User: What is the target, and where does the binder sit?

Reply: It is a ParE-like toxin domain protein from a bacterial type II toxin-antitoxin system. The site combines hydrophobic side chains from helices and strands with loops carrying charged and polar groups.

User: Here is the target: MTKVTHVTQTPSFKKAVKKLHKNQKSDLDKAVKELIKNPLLGEPKKGDLAFMRVYKFKMIKQLTLLGYCYEDDAVVLELLTFGSHENFYRDAKKLL

And the starting minibinder, 63 residues long: MSREEFKKIFGRFLSDSDFDILMAAYEAGSLDILRQLWEKHKKEPELRIKLILVMLIVEGANQ

The two are predicted to dock like this:
Amino acid sequence: MTKVTHVTQTPSFKKAVKKLHKNQKSDLDKAVKELIKNPLLGEPKKGDLAFMRVYKFKMIKQLTLLGYCYEDDAVVLELLTFGSHENFYRDAKKLL
Amino acid sequence: MSREEFKKIFGRFLSDSDFDILMAAYEAGSLDILRQLWEKHKKEPELRIKLILVMLIVEGANQ
């Protein structure tokens, strides 16, 4: 059983959330609630980034990737970053 | 990104030795070495996420 009881946000995640409009934030909140119900929904990255999972969702019709960490048997979900599907990796530069 | 830009971001978090390792790994595109730096610094929340962001940048460039 996976049961998340604590959700943390990185400073980069909080910074990105501050830039969202109200309706975008509503869609993000829904995505986070889905991950709280089942933190294994995101697909694990391969290789050296395997500690990270990526969950795809729609933010106002835009396909968006949410990067997060969840260790098996943990109750903590750590939200790392998010960005559009096309620019997820380029958006990482903007958050440094 | 330049070494100067990285120094501005990481200089207060990393020893000179670890900073040189970061730059070598970034220039070589080595996710393995970046992951090892990330593992070493897992307990430092701000540094931890900055290293993850660098790993994402490198992964994107390797594609």
């Amino acid at each position: 059983m996976t049961k998340v009881t604590h959700v943390t946000q990185t400073p980069s995640f909080k910074k990105a959330v501050k830039k969202l409009h109200k309706n975008q934030k509503s869609d993000l909140d829904k995505a986070v609630k889905e991950l709280i119900k089942n933190p294994l929904l995101g697909e694990p990255k391969k290789g050296d980034l395997a500690f990270m999972r990526v969950y795809k969702f729609k933010m106002i019709k835009q396909l968006t990737l949410l990067g997060y960490c969840y260790e098996d048997d943990a109750v903590v979900l750590e939200l790392l970053t998010f960005g559009s599907h096309e620019n997820f990796y380029r958006d990482a530069k903007k958050l440094l | 990104m330049s070494r100067e830009e990285f120094k501005k971001i990481f200089g207060r978090f990393l020893s000179d030795s670890d900073f040189d390792i970061l730059m070598a790994a970034y220039e070589a595109g080595s996710l393995d070495i970046l992951r090892q730096l990330w593992e070493k610094h897992k307990k430092e929340p701000e540094l931890r996420i900055k290293l993850i962001l660098v790993m994402l940048i490198v992964e994107g460039a390797n594609q």

How do they meet?

Reply: Binder helix 4 lies against target Phe51, Met52, Leu80 and the stretch from Phe88 to Leu96, while helix 3 meets target Asp48 and Phe51. Every structure and outcome here is computed, with nothing measured.

User: What does the binder edit L56I do?

Reply: Leu56, in helix 4, rests against target Met52, Phe88 and Tyr89. The design ranks lower than the start and cannot be placed confidently. Isoleucine branches nearer the backbone, which probably suits this hydrophobic pocket less well.

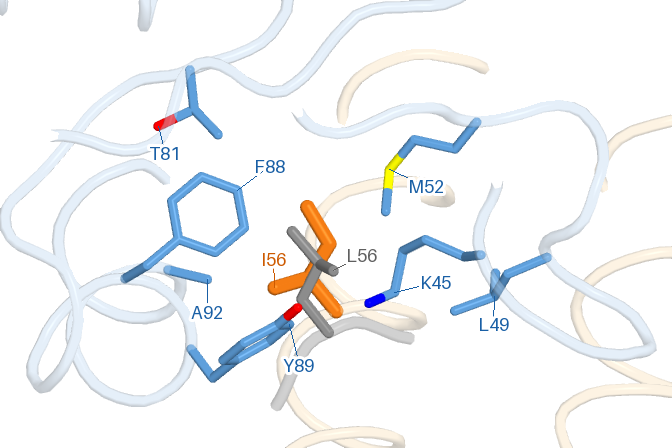
L56I near target Met52, Phe88 and Tyr89, with the old side chain gray, the new one orange and target residues blue. Here and below, any dashes link polar atoms that lie close in one sampled model; a bond that most other predictions lack is treated as absent in the text.

User: And W38E?

Reply: Trp38, in helix 3, leans on target Phe51. This edit is predicted to be harmful, and no reliable pose emerges. A carboxylate is likely a poor partner for that aromatic ring.

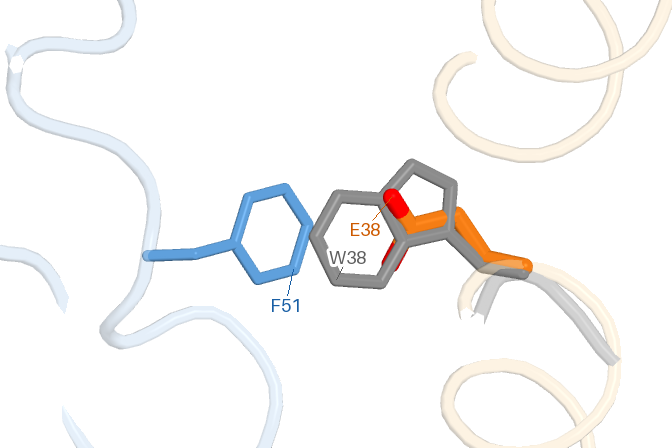
W38E beside target Phe51, overlaid on the earlier pose.

User: What about Q63Y?

Reply: Gln63, the binder's last residue, only grazes target Tyr89. The design ranks lower, with its placement uncertain. So marginal a contact does not explain why.

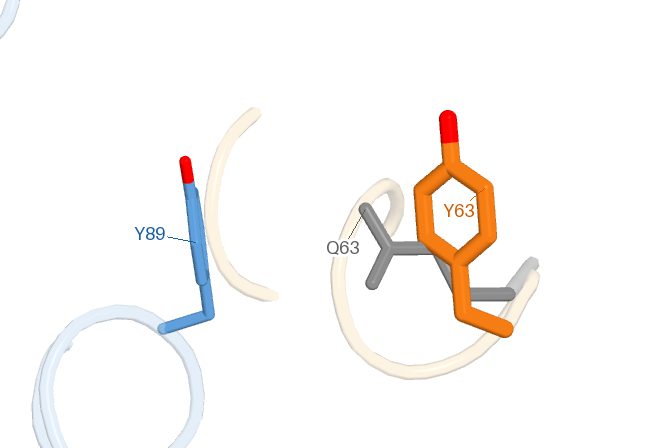
Q63Y beside target Tyr89.

User: How does D32K fare?

Reply: Asp32, in helix 3, makes a backbone hydrogen bond to target Asp48, with their negative charges close together. The edit is predicted to be helpful, giving the best design so far. Lys32 keeps the bond, and binder Arg35 trades its salt bridge with target Asp48 for a hydrogen bond to that residue's backbone and contact with target Phe51. Relief of repulsion is the likely benefit.

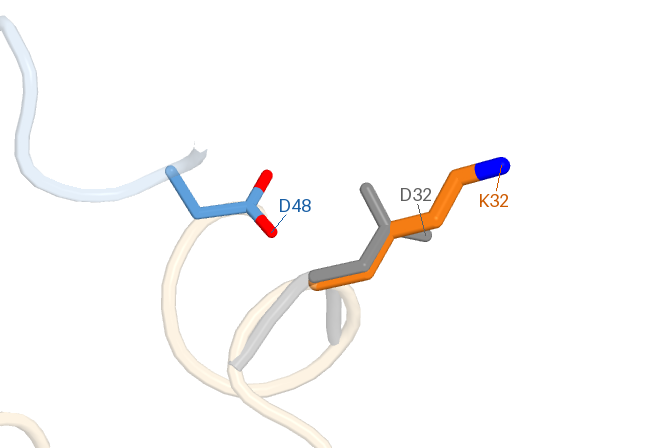
D32K beside target Asp48.

User: What if that lysine becomes alanine, K32A?

Reply: Lys32 holds target Asp48 through the backbone bond. The edit is predicted to be harmless, ranking about the same. Alanine makes that bond too, suggesting that losing the negative charge matters more than adding a positive one. Lys32 is carried forward.

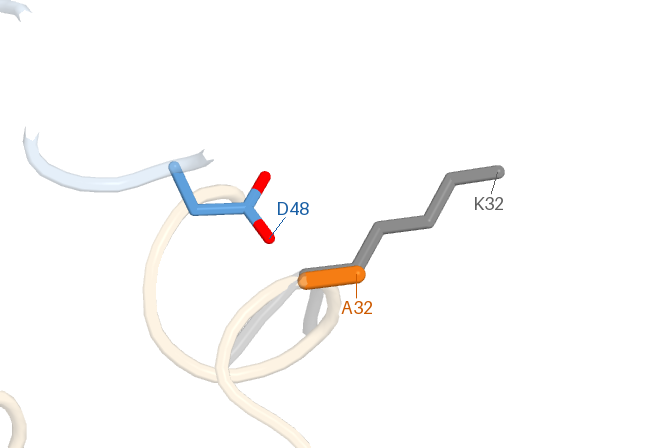
K32A beside target Asp48.

User: What about I9M, K32R, E46F and I49M together?

Reply: Ile9 touches target Leu96, Lys32 bonds to target Asp48, Glu46 brushes target Pro11, and Ile49 lies against target Thr10 and Leu80. The design ranks far lower than the best design so far. It has no dependable pose, and no single edit can be blamed.

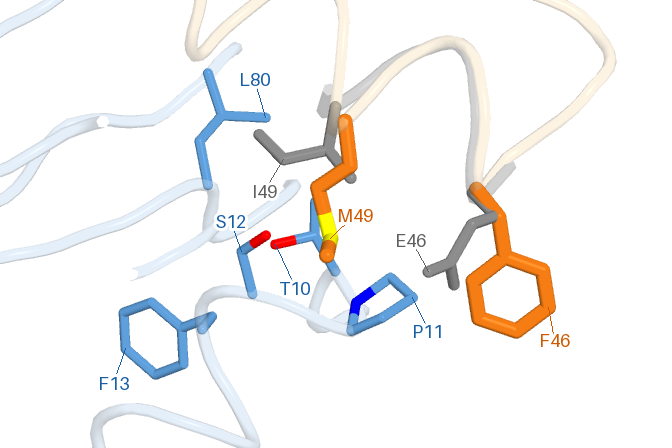
I49M and E46F near target Thr10, Pro11 and Leu80, overlaid on the earlier pose.

User: And R35A, I49R, K50A and M55L?

Reply: Arg35 and Lys50 hydrogen-bond to the target backbone at Asp48 and Leu96 respectively. Ile49 meets target Thr10 and Leu80, and Met55 covers target Leu49 and Phe51. The set is predicted to be very harmful, leaving the binder's position unresolved. Lost hydrogen bonds and altered packing may both contribute.

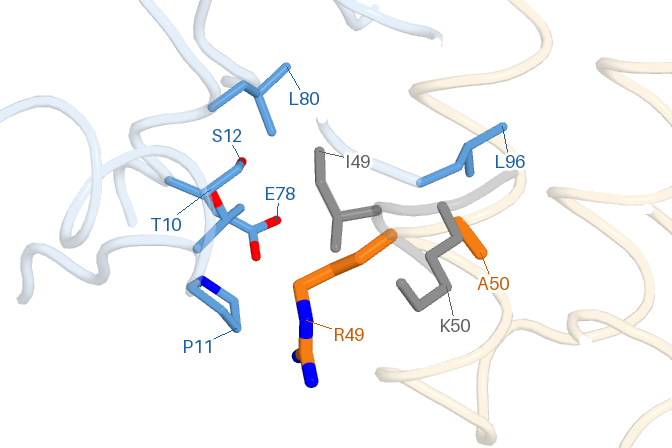
I49R and K50A near target Thr10, Leu80 and Leu96.

User: What happens with L56Y?

Reply: Leu56 sits among target Met52, Phe88 and Tyr89. With tyrosine, the design ranks far lower and lacks a trustworthy pose. Since isoleucine also does poorly, the pocket seems selective for both size and shape.

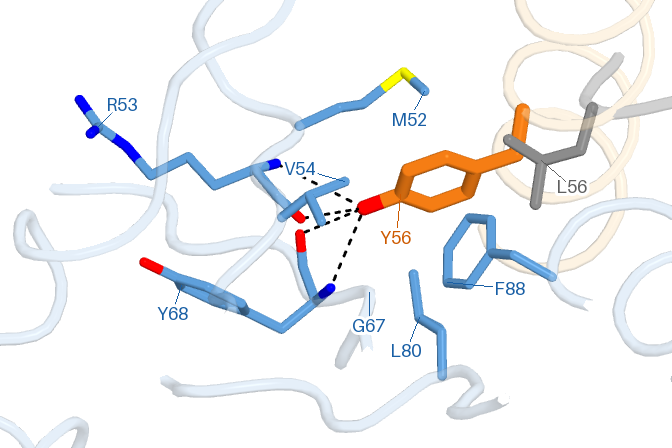
L56Y near target Met52, Leu80 and Phe88.

User: How about F10H, W38M, I52V and I57Q?

Reply: Phe10 skims target Leu96, Trp38 meets target Phe51, Ile52 touches target Phe51 and Leu80, and Ile57 lies against target Ala92 and Lys93. Together the edits are predicted to be very harmful, with no clear docking arrangement. Each shrinks a hydrophobic side chain or makes it more polar, plausibly eroding the packing.

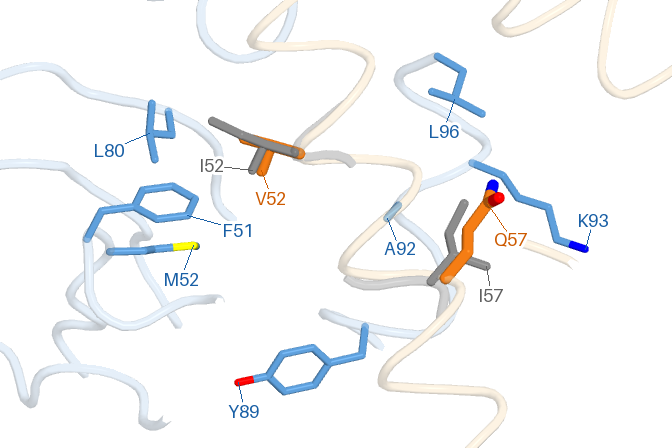
I57Q and I52V near target Phe51, Leu80 and Ala92, overlaid on the earlier pose.

User: And F10I alone?

Reply: Phe10, in helix 1, hardly reaches target Leu96. The design ranks far lower and cannot be positioned reliably. Target contacts do not account for this; the ring may support the binder's own fold.

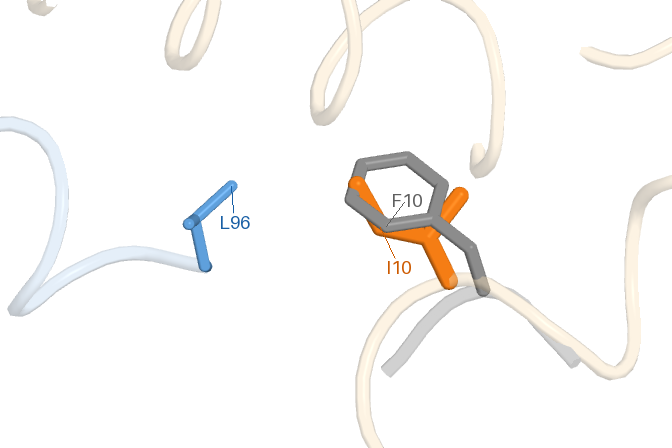
F10I near target Leu96, overlaid on the earlier pose.

User: What do L31Y, R48F, L56Q and E59N do?

Reply: Leu31 touches target Asp48, and Leu56 fills the pocket by target Phe88. Binder Arg48 and Glu59 form salt bridges with target Glu78 and Lys45 respectively. This combination is predicted to be very harmful, and its pose is uncertain. Removing both charge pairs while putting an amide in a hydrophobic pocket could explain it.

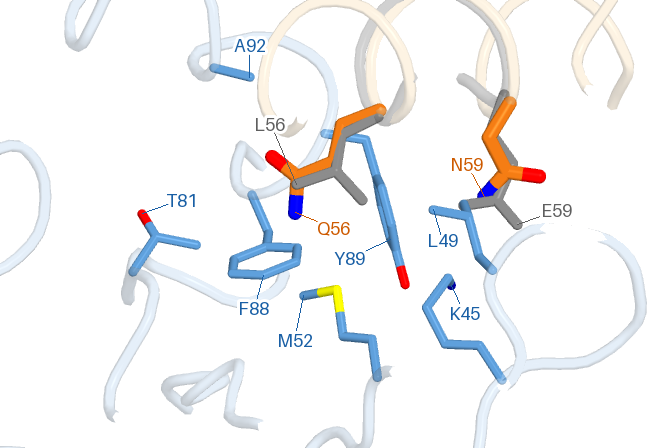
L56Q and E59N near target Lys45, Phe88 and Tyr89, overlaid on the earlier pose.

User: What about I49D?

Reply: Ile49, in helix 4, contacts target Thr10 and Leu80. The design ranks higher and becomes the best design so far. Asp49 nestles against target Thr10, Pro11 and Ser12, hydrogen-bonding to the serine's side chain and backbone. A target helix begins here, and its exposed backbone amides likely welcome a carboxylate. That apparently outweighs losses including binder Arg48's salt bridge and binder Lys50's hydrogen bond.

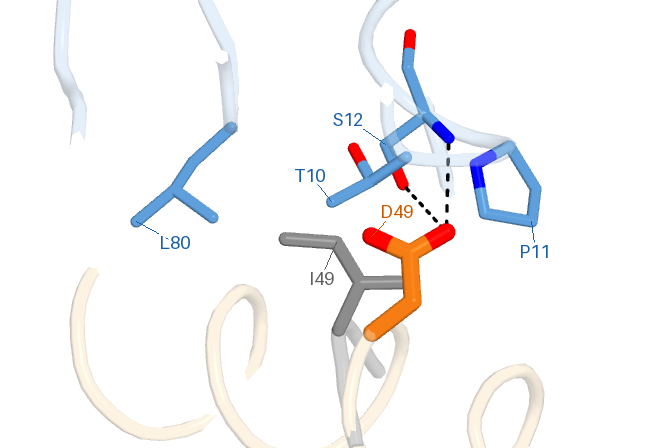
I49D near target Thr10, Pro11, Ser12 and Leu80.

User: From there, what does K50E do?

Reply: Lys50, in helix 4, now only brushes target Leu96. Reversing its charge is predicted to be very harmful. Glu50 settles against that leucine and binder Arg48 regains its salt bridge, while binder Leu53 leaves target Ser12. These contacts do not explain the drop, though repulsion from the target chain's terminal carboxylate at Leu96 might.

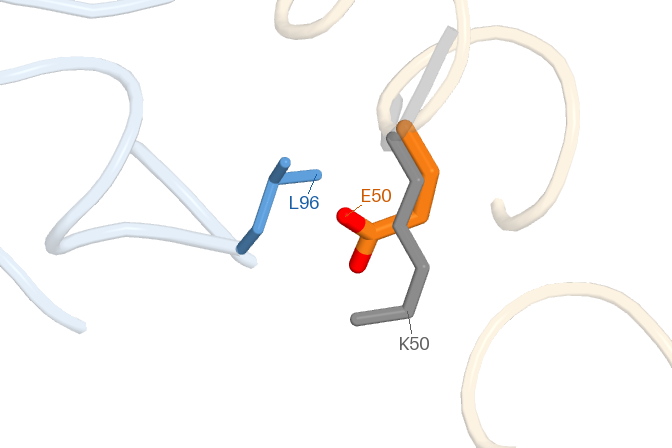
K50E beside target Leu96.

User: And L31N, D49I, I57F and E59I?

Reply: Leu31 meets target Asp48, Asp49 bonds to target Ser12, Ile57 touches target Ala92, Lys93 and Leu96, and Glu59 engages target Lys45 and Tyr89. The design ranks far lower, without a convincing pose. Losing both carboxylates' polar bonds may matter, but the edits' effects cannot be separated.

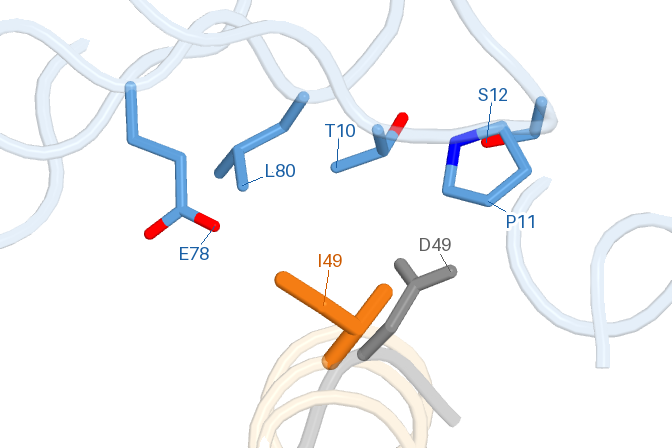
D49I near target Thr10, Pro11 and Ser12.

User: How do M1D, W38F, I52E and I57F fare?

Reply: Met1 and Ile57 both reach target Lys93 and Leu96, while Trp38 and Ile52 share target Phe51. The set is predicted to be very harmful, and the binder's placement is unclear. Burying a charge at binder position 52 is one plausible cause.

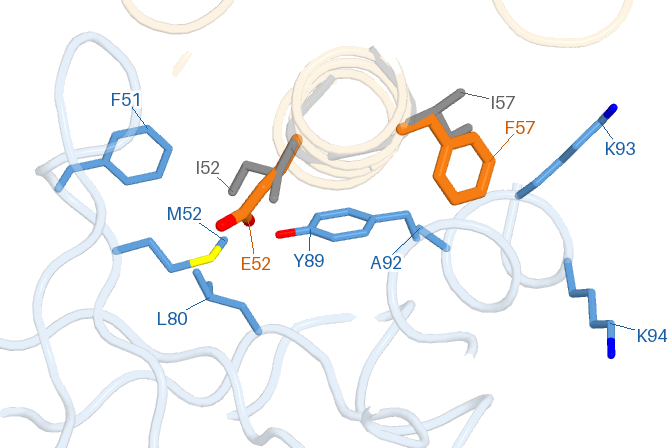
I57F and I52E near target Phe51, Leu80 and Lys93, overlaid on the earlier pose.

User: What about Q63F?

Reply: Gln63 makes only glancing contact with target Tyr89. The design ranks lower, and Phe63 finds no lasting partner on the target. Neither aromatic tried here helps, for reasons the contacts leave open.

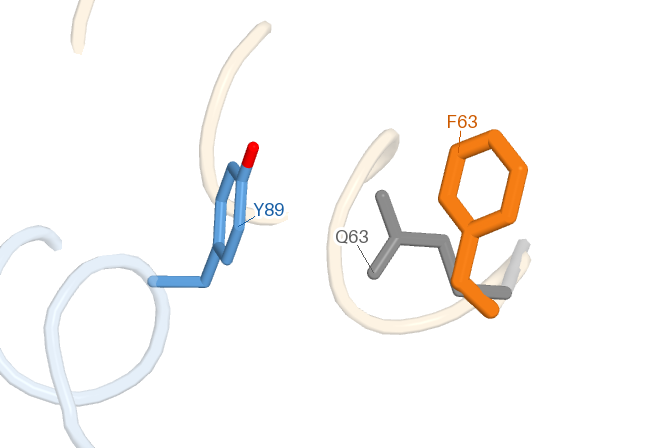
Q63F near target Tyr89.

User: And M55V?

Reply: Met55, in helix 4, spans target Leu49 and Phe51. The edit is predicted to be harmful. Val55 reaches only the leucine, and binder Lys32 loses its backbone bond to target Asp48. The short, branched side chain probably fills this space less well.

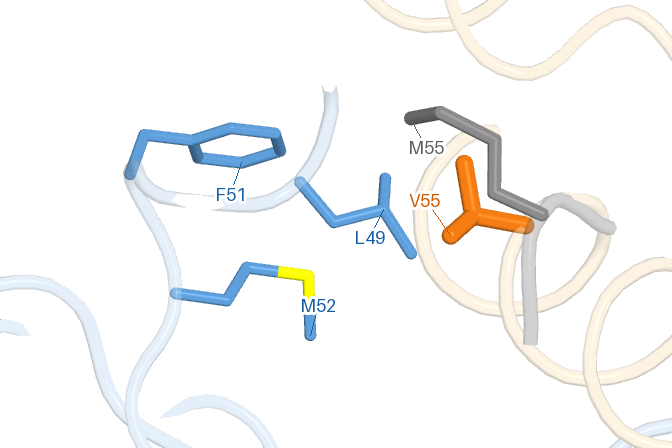
M55V near target Leu49, Phe51 and Met52.

User: What does G60D change?

Reply: Gly60, late in helix 4, scarcely meets target Tyr89. The edit is predicted to be harmless, with the ranking about level. Asp60 gains packing against that tyrosine as binder Glu59 loses it, perhaps an even trade. Gly60 stays.

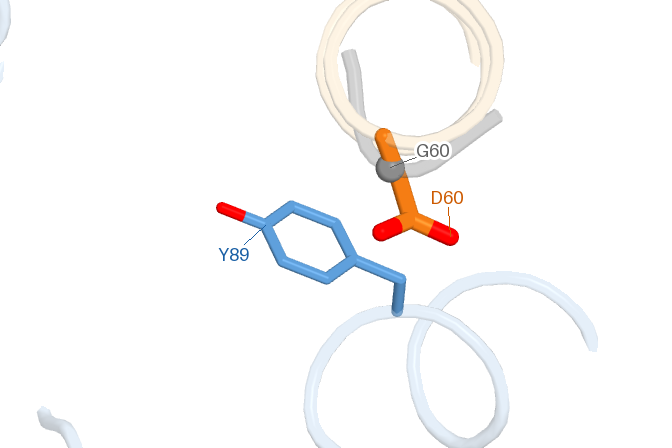
G60D beside target Tyr89.

User: How about K32G, I33T, R35S and W38Y?

Reply: All lie in helix 3. Lys32 and Arg35 hydrogen-bond to target Asp48, Arg35 and Trp38 touch target Phe51, and Ile33 has no consistent target contact. This design ranks higher, becoming the best design so far. Gly32 keeps the backbone bond, Ser35 rests against target Asp48, Tyr38 meets target Phe51, and Thr33 still lacks a steady partner. Elsewhere, binder Arg48 pairs with target Glu78 again and binder Asp49 gains a hydrogen bond to target Thr10. Smaller side chains may let the binder seat better, but the credit belongs to the group.

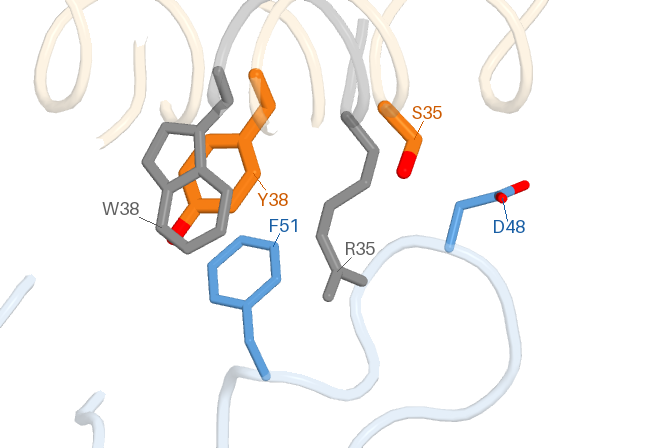
R35S and W38Y near target Asp48 and Phe51.

User: Which design is best overall?

Reply: That last one, which ranks far higher than the start and has a confidently predicted interface. Its sequence is: MSREEFKKIFGRFLSDSDFDILMAAYEAGSLGTLSQLYEKHKKEPELRDKLILVMLIVEGANQ

Relative to the start, it carries D32G, I33T, R35S, W38Y and I49D.

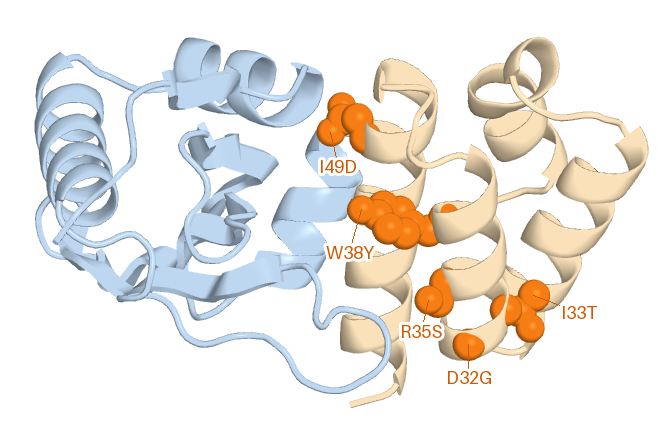
The final complex, with the target pale blue, the binder pale orange and side chains that differ from the start as orange spheres.

User: So what does this target want from a binder?

Reply: The predictions favor a hydrophobic face on helix 4, with binder Ile52, Leu53, Met55, Leu56 and Ile57 covering target Leu49, Phe51, Met52, Leu80 and the Phe88 to Leu96 stretch. Single edits support leucine at 56 and methionine at 55.

Around that face, they favor binder Asp49 for hydrogen bonds at target Ser12. The best design also keeps an aromatic at 38 against target Phe51, and salt bridges from binder Arg48 and Glu59 to target Glu78 and Lys45, though neither bridging residue is edited alone.

On the binder, the predictions argue against negative charge at 32, beside target Asp48, and against glutamate at 38 or 50. They also disfavor isoleucine or tyrosine at 56, valine at 55, aromatics at 63 and isoleucine in place of Phe10.